Student: The target is a DUF6527 family protein from Gammaproteobacteria, or possibly one domain of it.

Target sequence: MSAFVAISPVLASASEGSVAFFCKGCDAPHIIHVGQGSGERWSFNGNYERPTFSPSVLVTWSPGRVCHSFIADGRIQYLDDSFHEIAGQTVDLARWAENWEAW

Starting minibinder: MKLRRRRKAFRALLALSFRMVEMLRRGAGSEELADLLQDELREYAKTLSIEELRELFSRAMEMAVGSFPGLSDKEEYKKEMEKAFNIVLEILKQ

Predicted complex (target, then binder):
Amino acid sequence: MSAFVAISPVLASASEGSVAFFCKGCDAPHIIHVGQGSGERWSFNGNYERPTFSPSVLVTWSPGRVCHSFIADGRIQYLDDSFHEIAGQTVDLARWAENWEAW
Amino acid sequence: MKLRRRRKAFRALLALSFRMVEMLRRGAGSEELADLLQDELREYAKTLSIEELRELFSRAMEMAVGSFPGLSDKEEYKKEMEKAFNIVLEILKQ
């Protein structure tokens, strides 16, 4: 499977058992491991258009520089400990192709 | 040097870097990572310098390792990825 190919308006393929979304706060893709496999796994509601993943997604760039979020019903809620300007906000997930192609 | 060539190479290296992190999580070593990289780096080395490829790989590696949630030993991942890159660079210099 080719990585970073759109599989819905807001999600892209990653490795087997993983999907990607585009985080506008970090200006970068983030990976979510779903389904069966080794390591940490997220529950996924199976809705590629309006995804819900559980539990929260914590991406650590460096000590004290994290992006922490909940993704539900196609929206991303950034928690207050996120390092970027949209911490504390809830917004629609970014459209994958538009953001990946510009990047 | 053309922006289009650098951007295309960076995107390829970023996708490979995410895949390298996945392989390392599953127990792969630097030699297996080098096998993954060789064909792509050989192709981009036709139009980009080794210095440019190292710059792009370093940025791609940092982004991939940084973007992976739940990754606790990031410096070890970077070390193995850099080792793999250097293996391929030595091959390409011949």
């Amino acid at each position: 499977m080719s990585a970073f190919v759109a599989i819905s308006p807001v999600l892209a393929s990653a490795s087997e058992g993983s999907v990607a979304f585009f985080c506008k706060g970090c200006d970068a893709p983030h990976i979510i491991h779903v389904g069966q496999g080794s390591g940490e796994r997220w529950s996924f509601n199976g809705n590629y258009e309006r995804p819900t993943f559980s539990p929260s997604v914590l991406v650590t760039w460096s000590p004290g520089r994290v992006c922490h979020s909940f993704i539900a019903d196609g929206r991303i809620q950034y928690l207050d400990d996120s390092f970027h300007e949209i911490a504390g906000q809830t917004v629609d997930l970014a459209r994958w192709a538009e953001n990946w192609e510009a990047w | 040097m053309k922006l289009r060539r650098r951007r295309k190479a960076f995107r390829a290296l970023l996708a490979l870097s995410f895949r390298m992190v996945e392989m390392l999580r599953r127990g792969a070593g630097s030699e297996e990572l080098a096998d993954l990289l060789q064909d792509e780096l050989r192709e981009y080395a036709k139009t980009l310098s080794i210095e440019e490829l190292r710059e792009l790989f370093s940025r791609a590696m940092e982004m991939a390792v940084g973007s992976f949630p739940g990754l606790s030993d990031k410096e070890e991942y970077k070390k193995e990825m850099e080792k793999a890159f250097n293996i391929v660079l030595e091959i390409l210099k011949q």

Tutor: All the structures and binding effects we discuss are computed, and none is measured.

Student: The binder's Leu14, in helix 1, rests against the target's Phe4. Is the Leu14→Trp variant a poorer binder than the starting design?

Tutor: No, it is predicted to be about equivalent, so Leu14 stays. The variant has no reliable pose, so what the larger ring touches is uncertain.

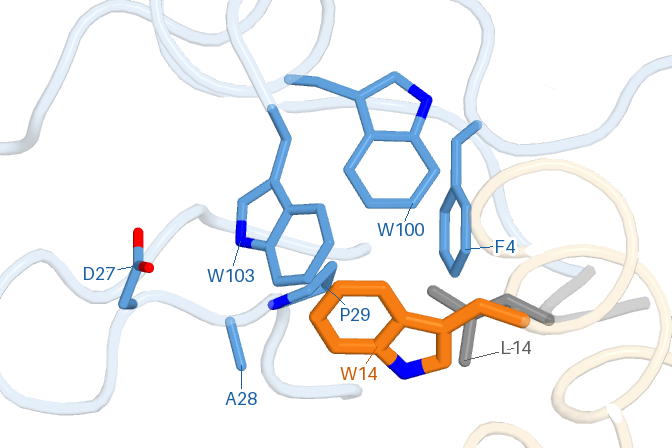
Leu14→Trp near the target's Phe4, Trp100 and Trp103, with the old side chain gray, the new one orange and target residues blue. In every panel, a dashed line is a polar contact in that particular model; a bond that most other predictions lack is treated as absent in the text.

Student: Leu16, also in helix 1, has no consistent contact with the target. Does binding go down after Leu16→Ala?

Tutor: No, predicted binding goes up, and this becomes the current lead. Alanine makes no consistent contact either, so the interface doesn't explain the gain.

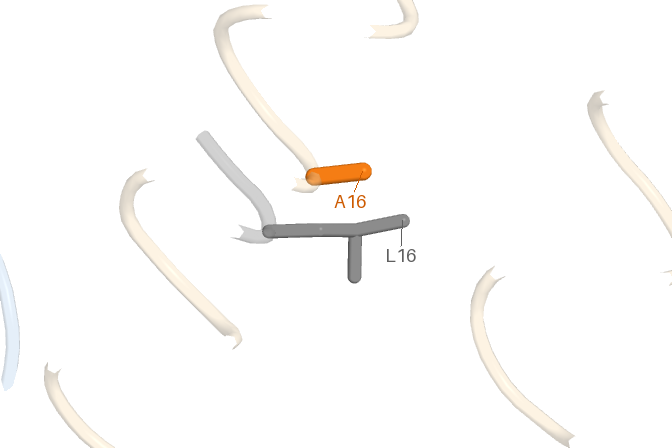
Leu16→Ala, with no target residue near enough to draw.

Student: The binder's Phe18, in helix 1, sits against the target's Phe4, Pro29 and Ile31. Is binding gained or reduced with Phe18→Trp?

Tutor: Reduced, by prediction, so Phe18 stays. No dependable pose emerges, but the double ring may be too bulky for this hydrophobic patch.

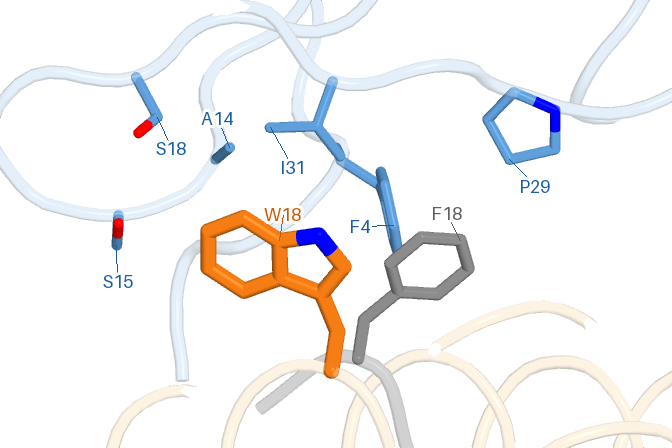
Phe18→Trp beside the target's Phe4, Pro29 and Ile31.

Student: In the current lead, Leu14 leans on the target's Trp100. Does Leu14→Val favour or disfavour binding?

Tutor: Neither, in the predictions, and the lead stands. Valine still reaches Trp100, which suggests a smaller hydrophobic group is enough here.

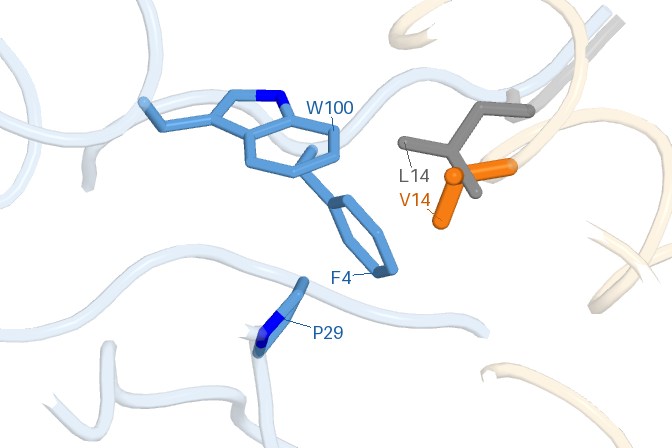
Leu14→Val near the target's Phe4, Pro29 and Trp100.

Student: Back to Phe18 and its target partners Phe4, Pro29 and Ile31. Is Phe18→Ile affinity-enhancing, affinity-reducing or affinity-neutral?

Tutor: Its computed effect is about neutral, so it isn't adopted. Isoleucine keeps Phe4 and Ile31 but loses Pro29, while the binder's Glu22 gains a hydrogen bond to the target's His33. Hydrophobic bulk seems able to stand in for the ring.

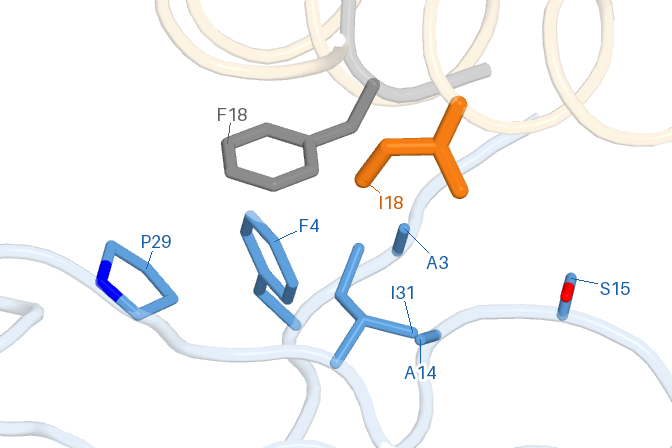
Phe18→Ile among the target's Phe4, Pro29 and Ile31.

Student: Glu22, further along helix 1, touches the target's Ser15 and hydrogen-bonds to it. Verdict on Glu22→Thr?

Tutor: Detrimental to predicted binding, and it is dropped. The pose is uncertain, though threonine may be too short to reach Ser15, and its branching suits a helix less well.

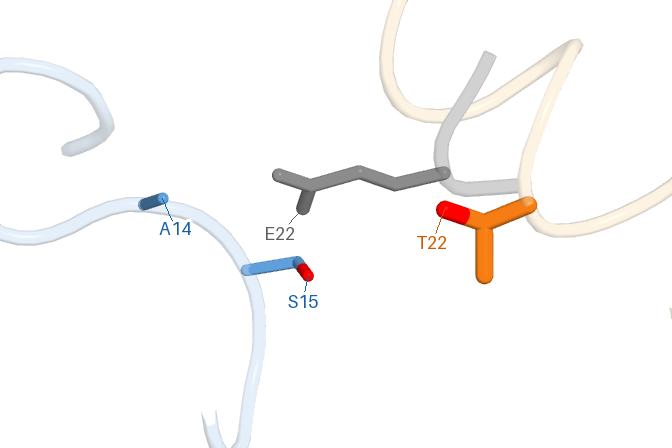
Glu22→Thr beside the target's Ala14 and Ser15.

Student: Gly66, in the binder's helix 3, only grazes the target's Val59, Thr60 and Trp61. Does Gly66→Asn make a poorer binder than the current lead?

Tutor: Yes, a poorer one by prediction, so glycine stays. There is no trustworthy pose to inspect, but the helix may pass too close to that target strand to admit a side chain.

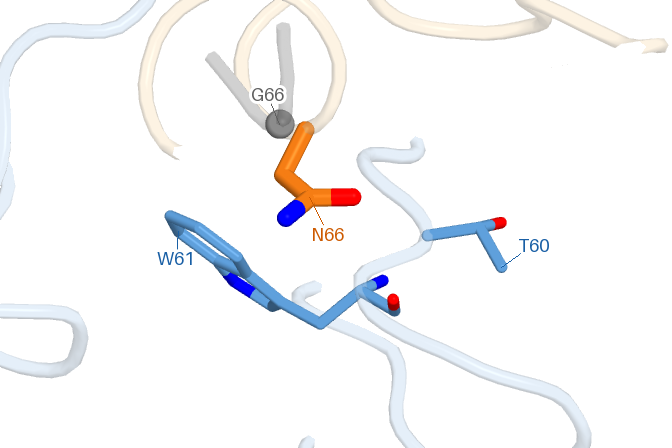
Gly66→Asn near the target's Thr60 and Trp61.

Student: The binder's Arg11, in helix 1, hydrogen-bonds to the backbone of the target's Glu101 and lies against Trp103. Does binding fall after Arg11→Lys?

Tutor: No, modelled binding stays about level, and the lead is unchanged. Lysine bonds to the target's Trp100 backbone instead and touches both tryptophans. Either long, positive side chain can apparently find a carbonyl here.

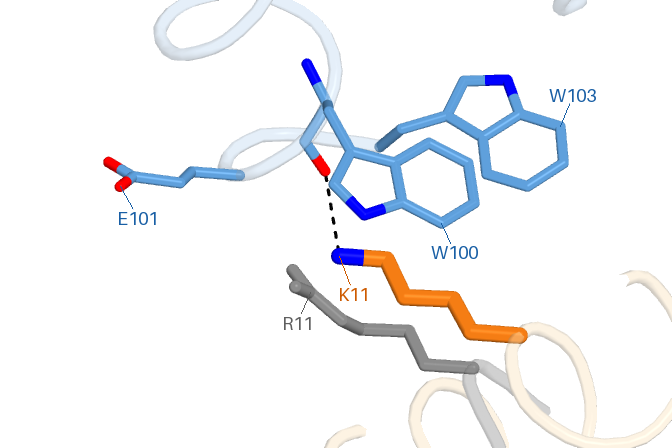
Arg11→Lys beside the target's Trp100, Glu101 and Trp103.

Student: Glu22 still has its contact and hydrogen bond with the target's Ser15. Is binding gained or reduced with Glu22→His?

Tutor: Gained, by a large predicted margin, making this the current lead. Histidine keeps both interactions with Ser15 and also lies against the target's Ala14. Its ring probably supplies the reach threonine lacks and a broader packing surface than glutamate. Elsewhere, the binder's Phe18 picks up the target's Trp100, and Arg11 bonds to the backbone of target Trp103.

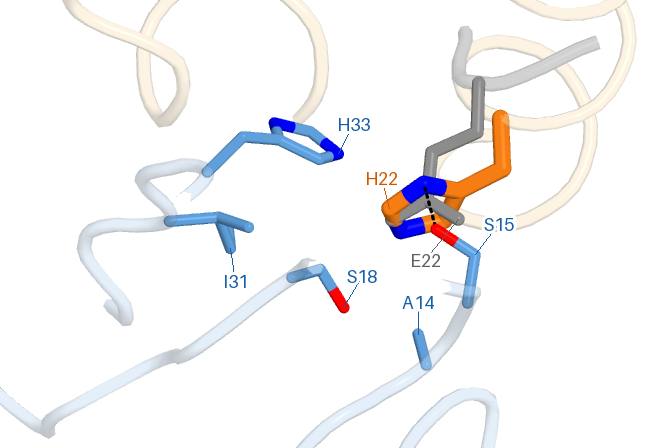
Glu22→His near the target's Ala14, Ser15 and His33.

Student: The binder's Ser67, in helix 3, hydrogen-bonds to the backbone of the target's Pro29 and pairs backbone to backbone with Ile31. Does Ser67→Met favour or disfavour binding?

Tutor: It strongly disfavours predicted binding and is discarded. No reliable pose appears. Methionine lacks serine's hydroxyl, and its length may crowd a place where the two backbones meet.

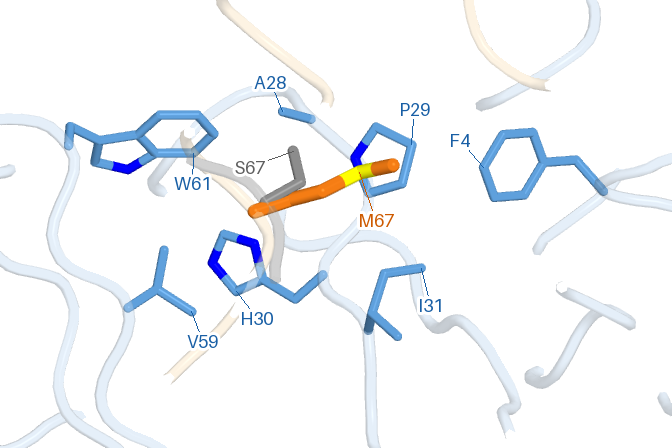
Ser67→Met among the target's Pro29, Ile31 and Trp61.

Student: Pro69, in the loop after helix 3, nestles against the target's Ile32, Trp42, Val57 and Val59. How would you categorise Pro69→Ala?

Tutor: As affinity-enhancing in the predictions, and it becomes the current lead. Of those contacts alanine keeps only Trp42, but it adds a backbone hydrogen bond with the target's Ile31. Proline has no amide hydrogen to donate, so replacing it plausibly lets the loop pair with that strand, provided the new side chain fits.

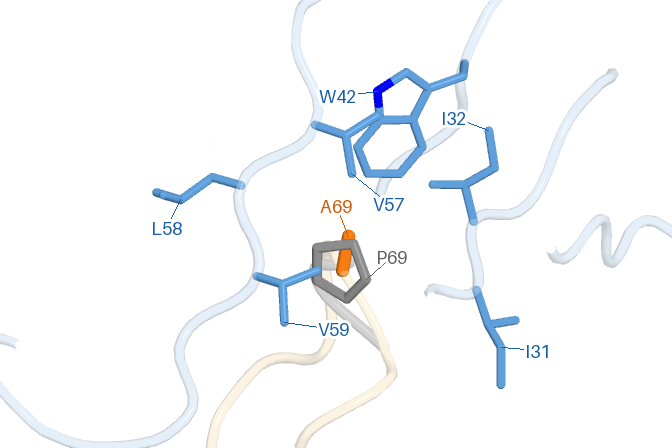
Pro69→Ala near the target's Ile31, Ile32, Trp42 and Val59.

Student: Phe18 now touches the target's Ala3, Phe4, Pro29, Ile31 and Trp100. Verdict on Phe18→Thr?

Tutor: Severely detrimental, as computed, so Phe18 remains. Threonine touches only the target's Phe4 and Ala14. It is branched like isoleucine but smaller and more polar, so it probably leaves the hydrophobic patch poorly covered.

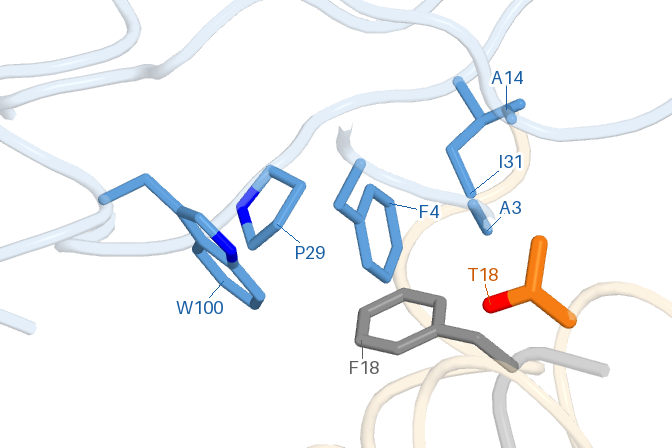
Phe18→Thr among the target's Phe4, Ala14, Pro29 and Ile31.

Student: Arg11 now hydrogen-bonds to the backbone of the target's Trp103. Is the Arg11→Tyr variant a poorer binder than the current lead?

Tutor: No, it is expected to be about equivalent, and arginine stays. Tyrosine keeps that bond and also rests on Trp103, suggesting that positive charge isn't essential here.

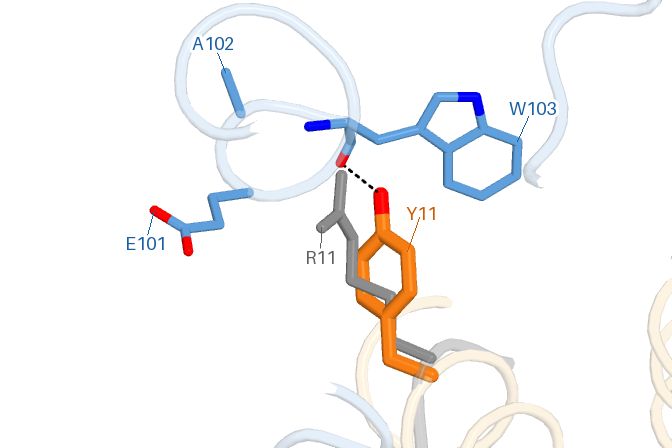
Arg11→Tyr beside the target's Glu101, Ala102 and Trp103.

Student: With Ala69 in place, Ser67 still bonds to the target's Pro29 and Ile31 backbones. Does binding go down with Ser67→Met in this setting?

Tutor: Yes, predicted binding goes down, and serine stays. Methionine keeps the backbone pairing and touches the target's Pro29, Ile31 and Trp61, but the hydrogen bond to Pro29 goes. The binder's Phe18 also loses the target's Pro29 and Trp100, so the extra bulk seems to disturb neighbouring packing.

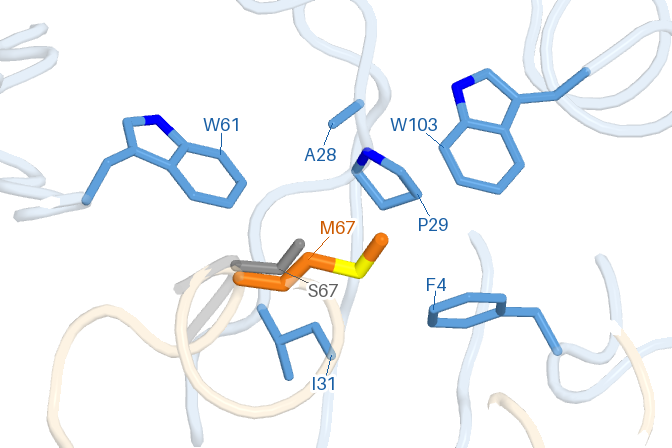
Ser67→Met near the target's Pro29, Ile31, Trp61 and Trp103.

Student: Ala69 pairs with the backbone of the target's Ile31 and touches Trp42. Is binding gained or reduced with Ala69→Glu?

Tutor: Greatly reduced in the model, so alanine stays. The binder shifts, and glutamate touches the target's Gly37, bonds to the Ser38 backbone and forms a salt bridge with Arg41. Both of alanine's contacts disappear. The charge probably suits the original hydrophobic site badly, and the salt bridge doesn't compensate.

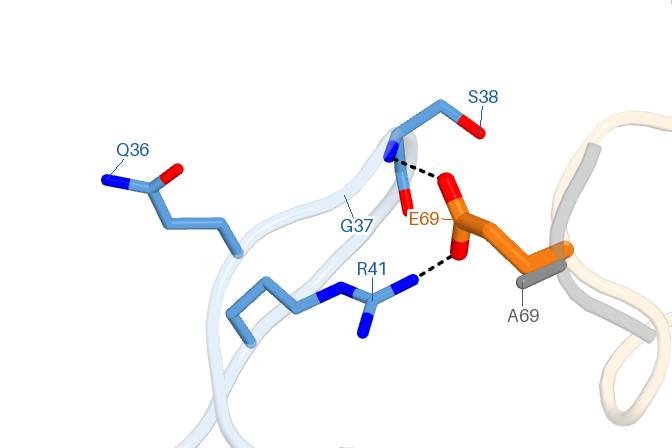
Ala69→Glu near the target's Gly37, Ser38 and Arg41, with the two binders superimposed.

Student: Phe68, in the same binder loop, lies on the target's Ile31 and His33. Does Phe68→Ala favour or disfavour binding?

Tutor: It heavily disfavours computed binding and isn't kept. Alanine only brushes Ile31, and the binder's Phe18 loses the target's Ala3 and Trp100. The ring likely both covers the strand and helps seat helix 1.

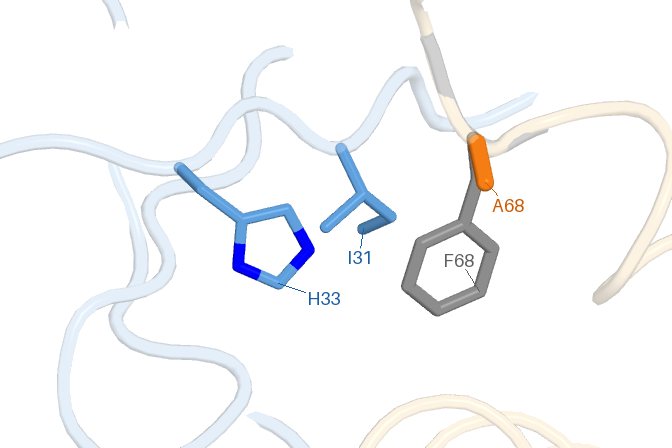
Phe68→Ala beside the target's Ile31 and His33.

Student: Gly66 still just skims the target's Val59, Thr60 and Trp61. Which category does Gly66→Ile fall into?

Tutor: Strongly affinity-reducing, by prediction, so glycine remains. Isoleucine does settle against Trp61, but the binder's Lys74 loses its bond to the target's Thr60 backbone, and binder Met63 moves from target Trp100 to Trp61. Since asparagine also costs binding, lack of room seems likelier than a problem of polarity.

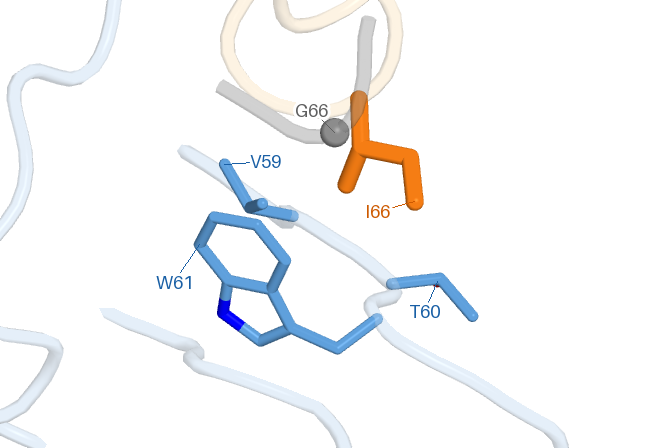
Gly66→Ile against the target's Val59, Thr60 and Trp61.

Student: Ser67 has its two hydrogen bonds to the target's backbone, at Pro29 and Ile31. Verdict on Ser67→Gln?

Tutor: Very detrimental to predicted binding, and it is set aside. Its pose is uncertain. Glutamine can hydrogen-bond, yet it fares badly like methionine, which points to serine's small size as important.

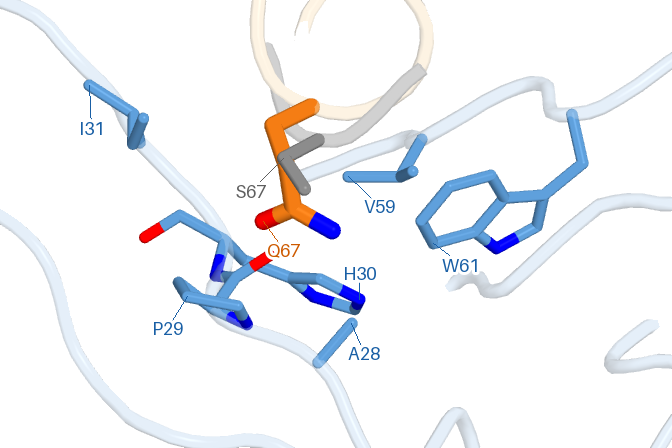
Ser67→Gln overlaid on the lead's pose, near the target's Pro29, Ile31 and Trp61.

Student: Arg11 in this lead bonds to the backbone of the target's Trp103. Does Arg11→Lys make a poorer binder here?

Tutor: No, a roughly equivalent one by prediction, so the lead holds. Lysine keeps the bond and lies along Trp103, much as tyrosine does, so the position appears tolerant.

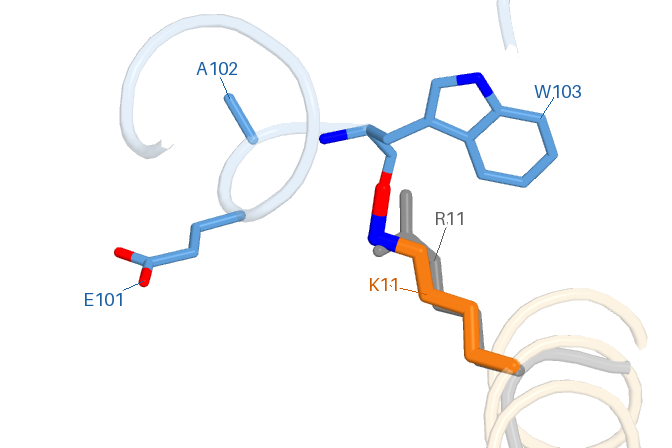
Arg11→Lys near the target's Glu101, Ala102 and Trp103.

Student: Which design is best overall?

Tutor: The one carrying Leu16→Ala + Glu22→His + Pro69→Ala. It is predicted to bind far better than the start, and its modelled interface is confident.

Final sequence: MKLRRRRKAFRALLAASFRMVHMLRRGAGSEELADLLQDELREYAKTLSIEELRELFSRAMEMAVGSFAGLSDKEEYKKEMEKAFNIVLEILKQ

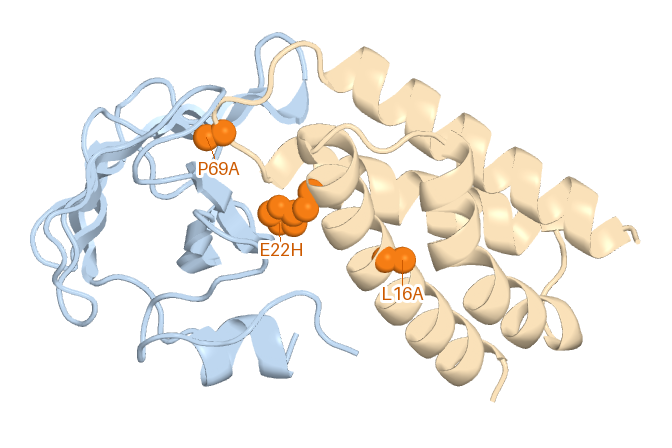
The whole final complex, with the target pale blue, the binder pale orange and the side chains that differ from the start as orange spheres.

Student: What does this target want from a binder?

Tutor: The predictions favour two groups of binder residues meeting around the target's Pro29 and Ile31. In helix 1, position 18 needs a sizeable hydrophobic side chain: phenylalanine or isoleucine, rather than bulky tryptophan or small, polar threonine. Position 22 does best with histidine against the target's Ala14 and Ser15, and poorly with threonine. Positions 11 and 14, by the target's Trp100 and Trp103, accept the substitutions tried without gaining from them. Alanine is favoured at 16, for reasons the contacts don't reveal.

At the end of helix 3 and in the following loop, the predictions favour a close backbone approach: Gly66 for clearance, Ser67 for compact hydrogen bonding, Phe68 to cover the target's Ile31 and His33, and Ala69 to pair with that strand. They argue against long side chains at 66 and 67, losing the ring at 68, and proline or glutamate at 69, even when such residues offer contacts of their own.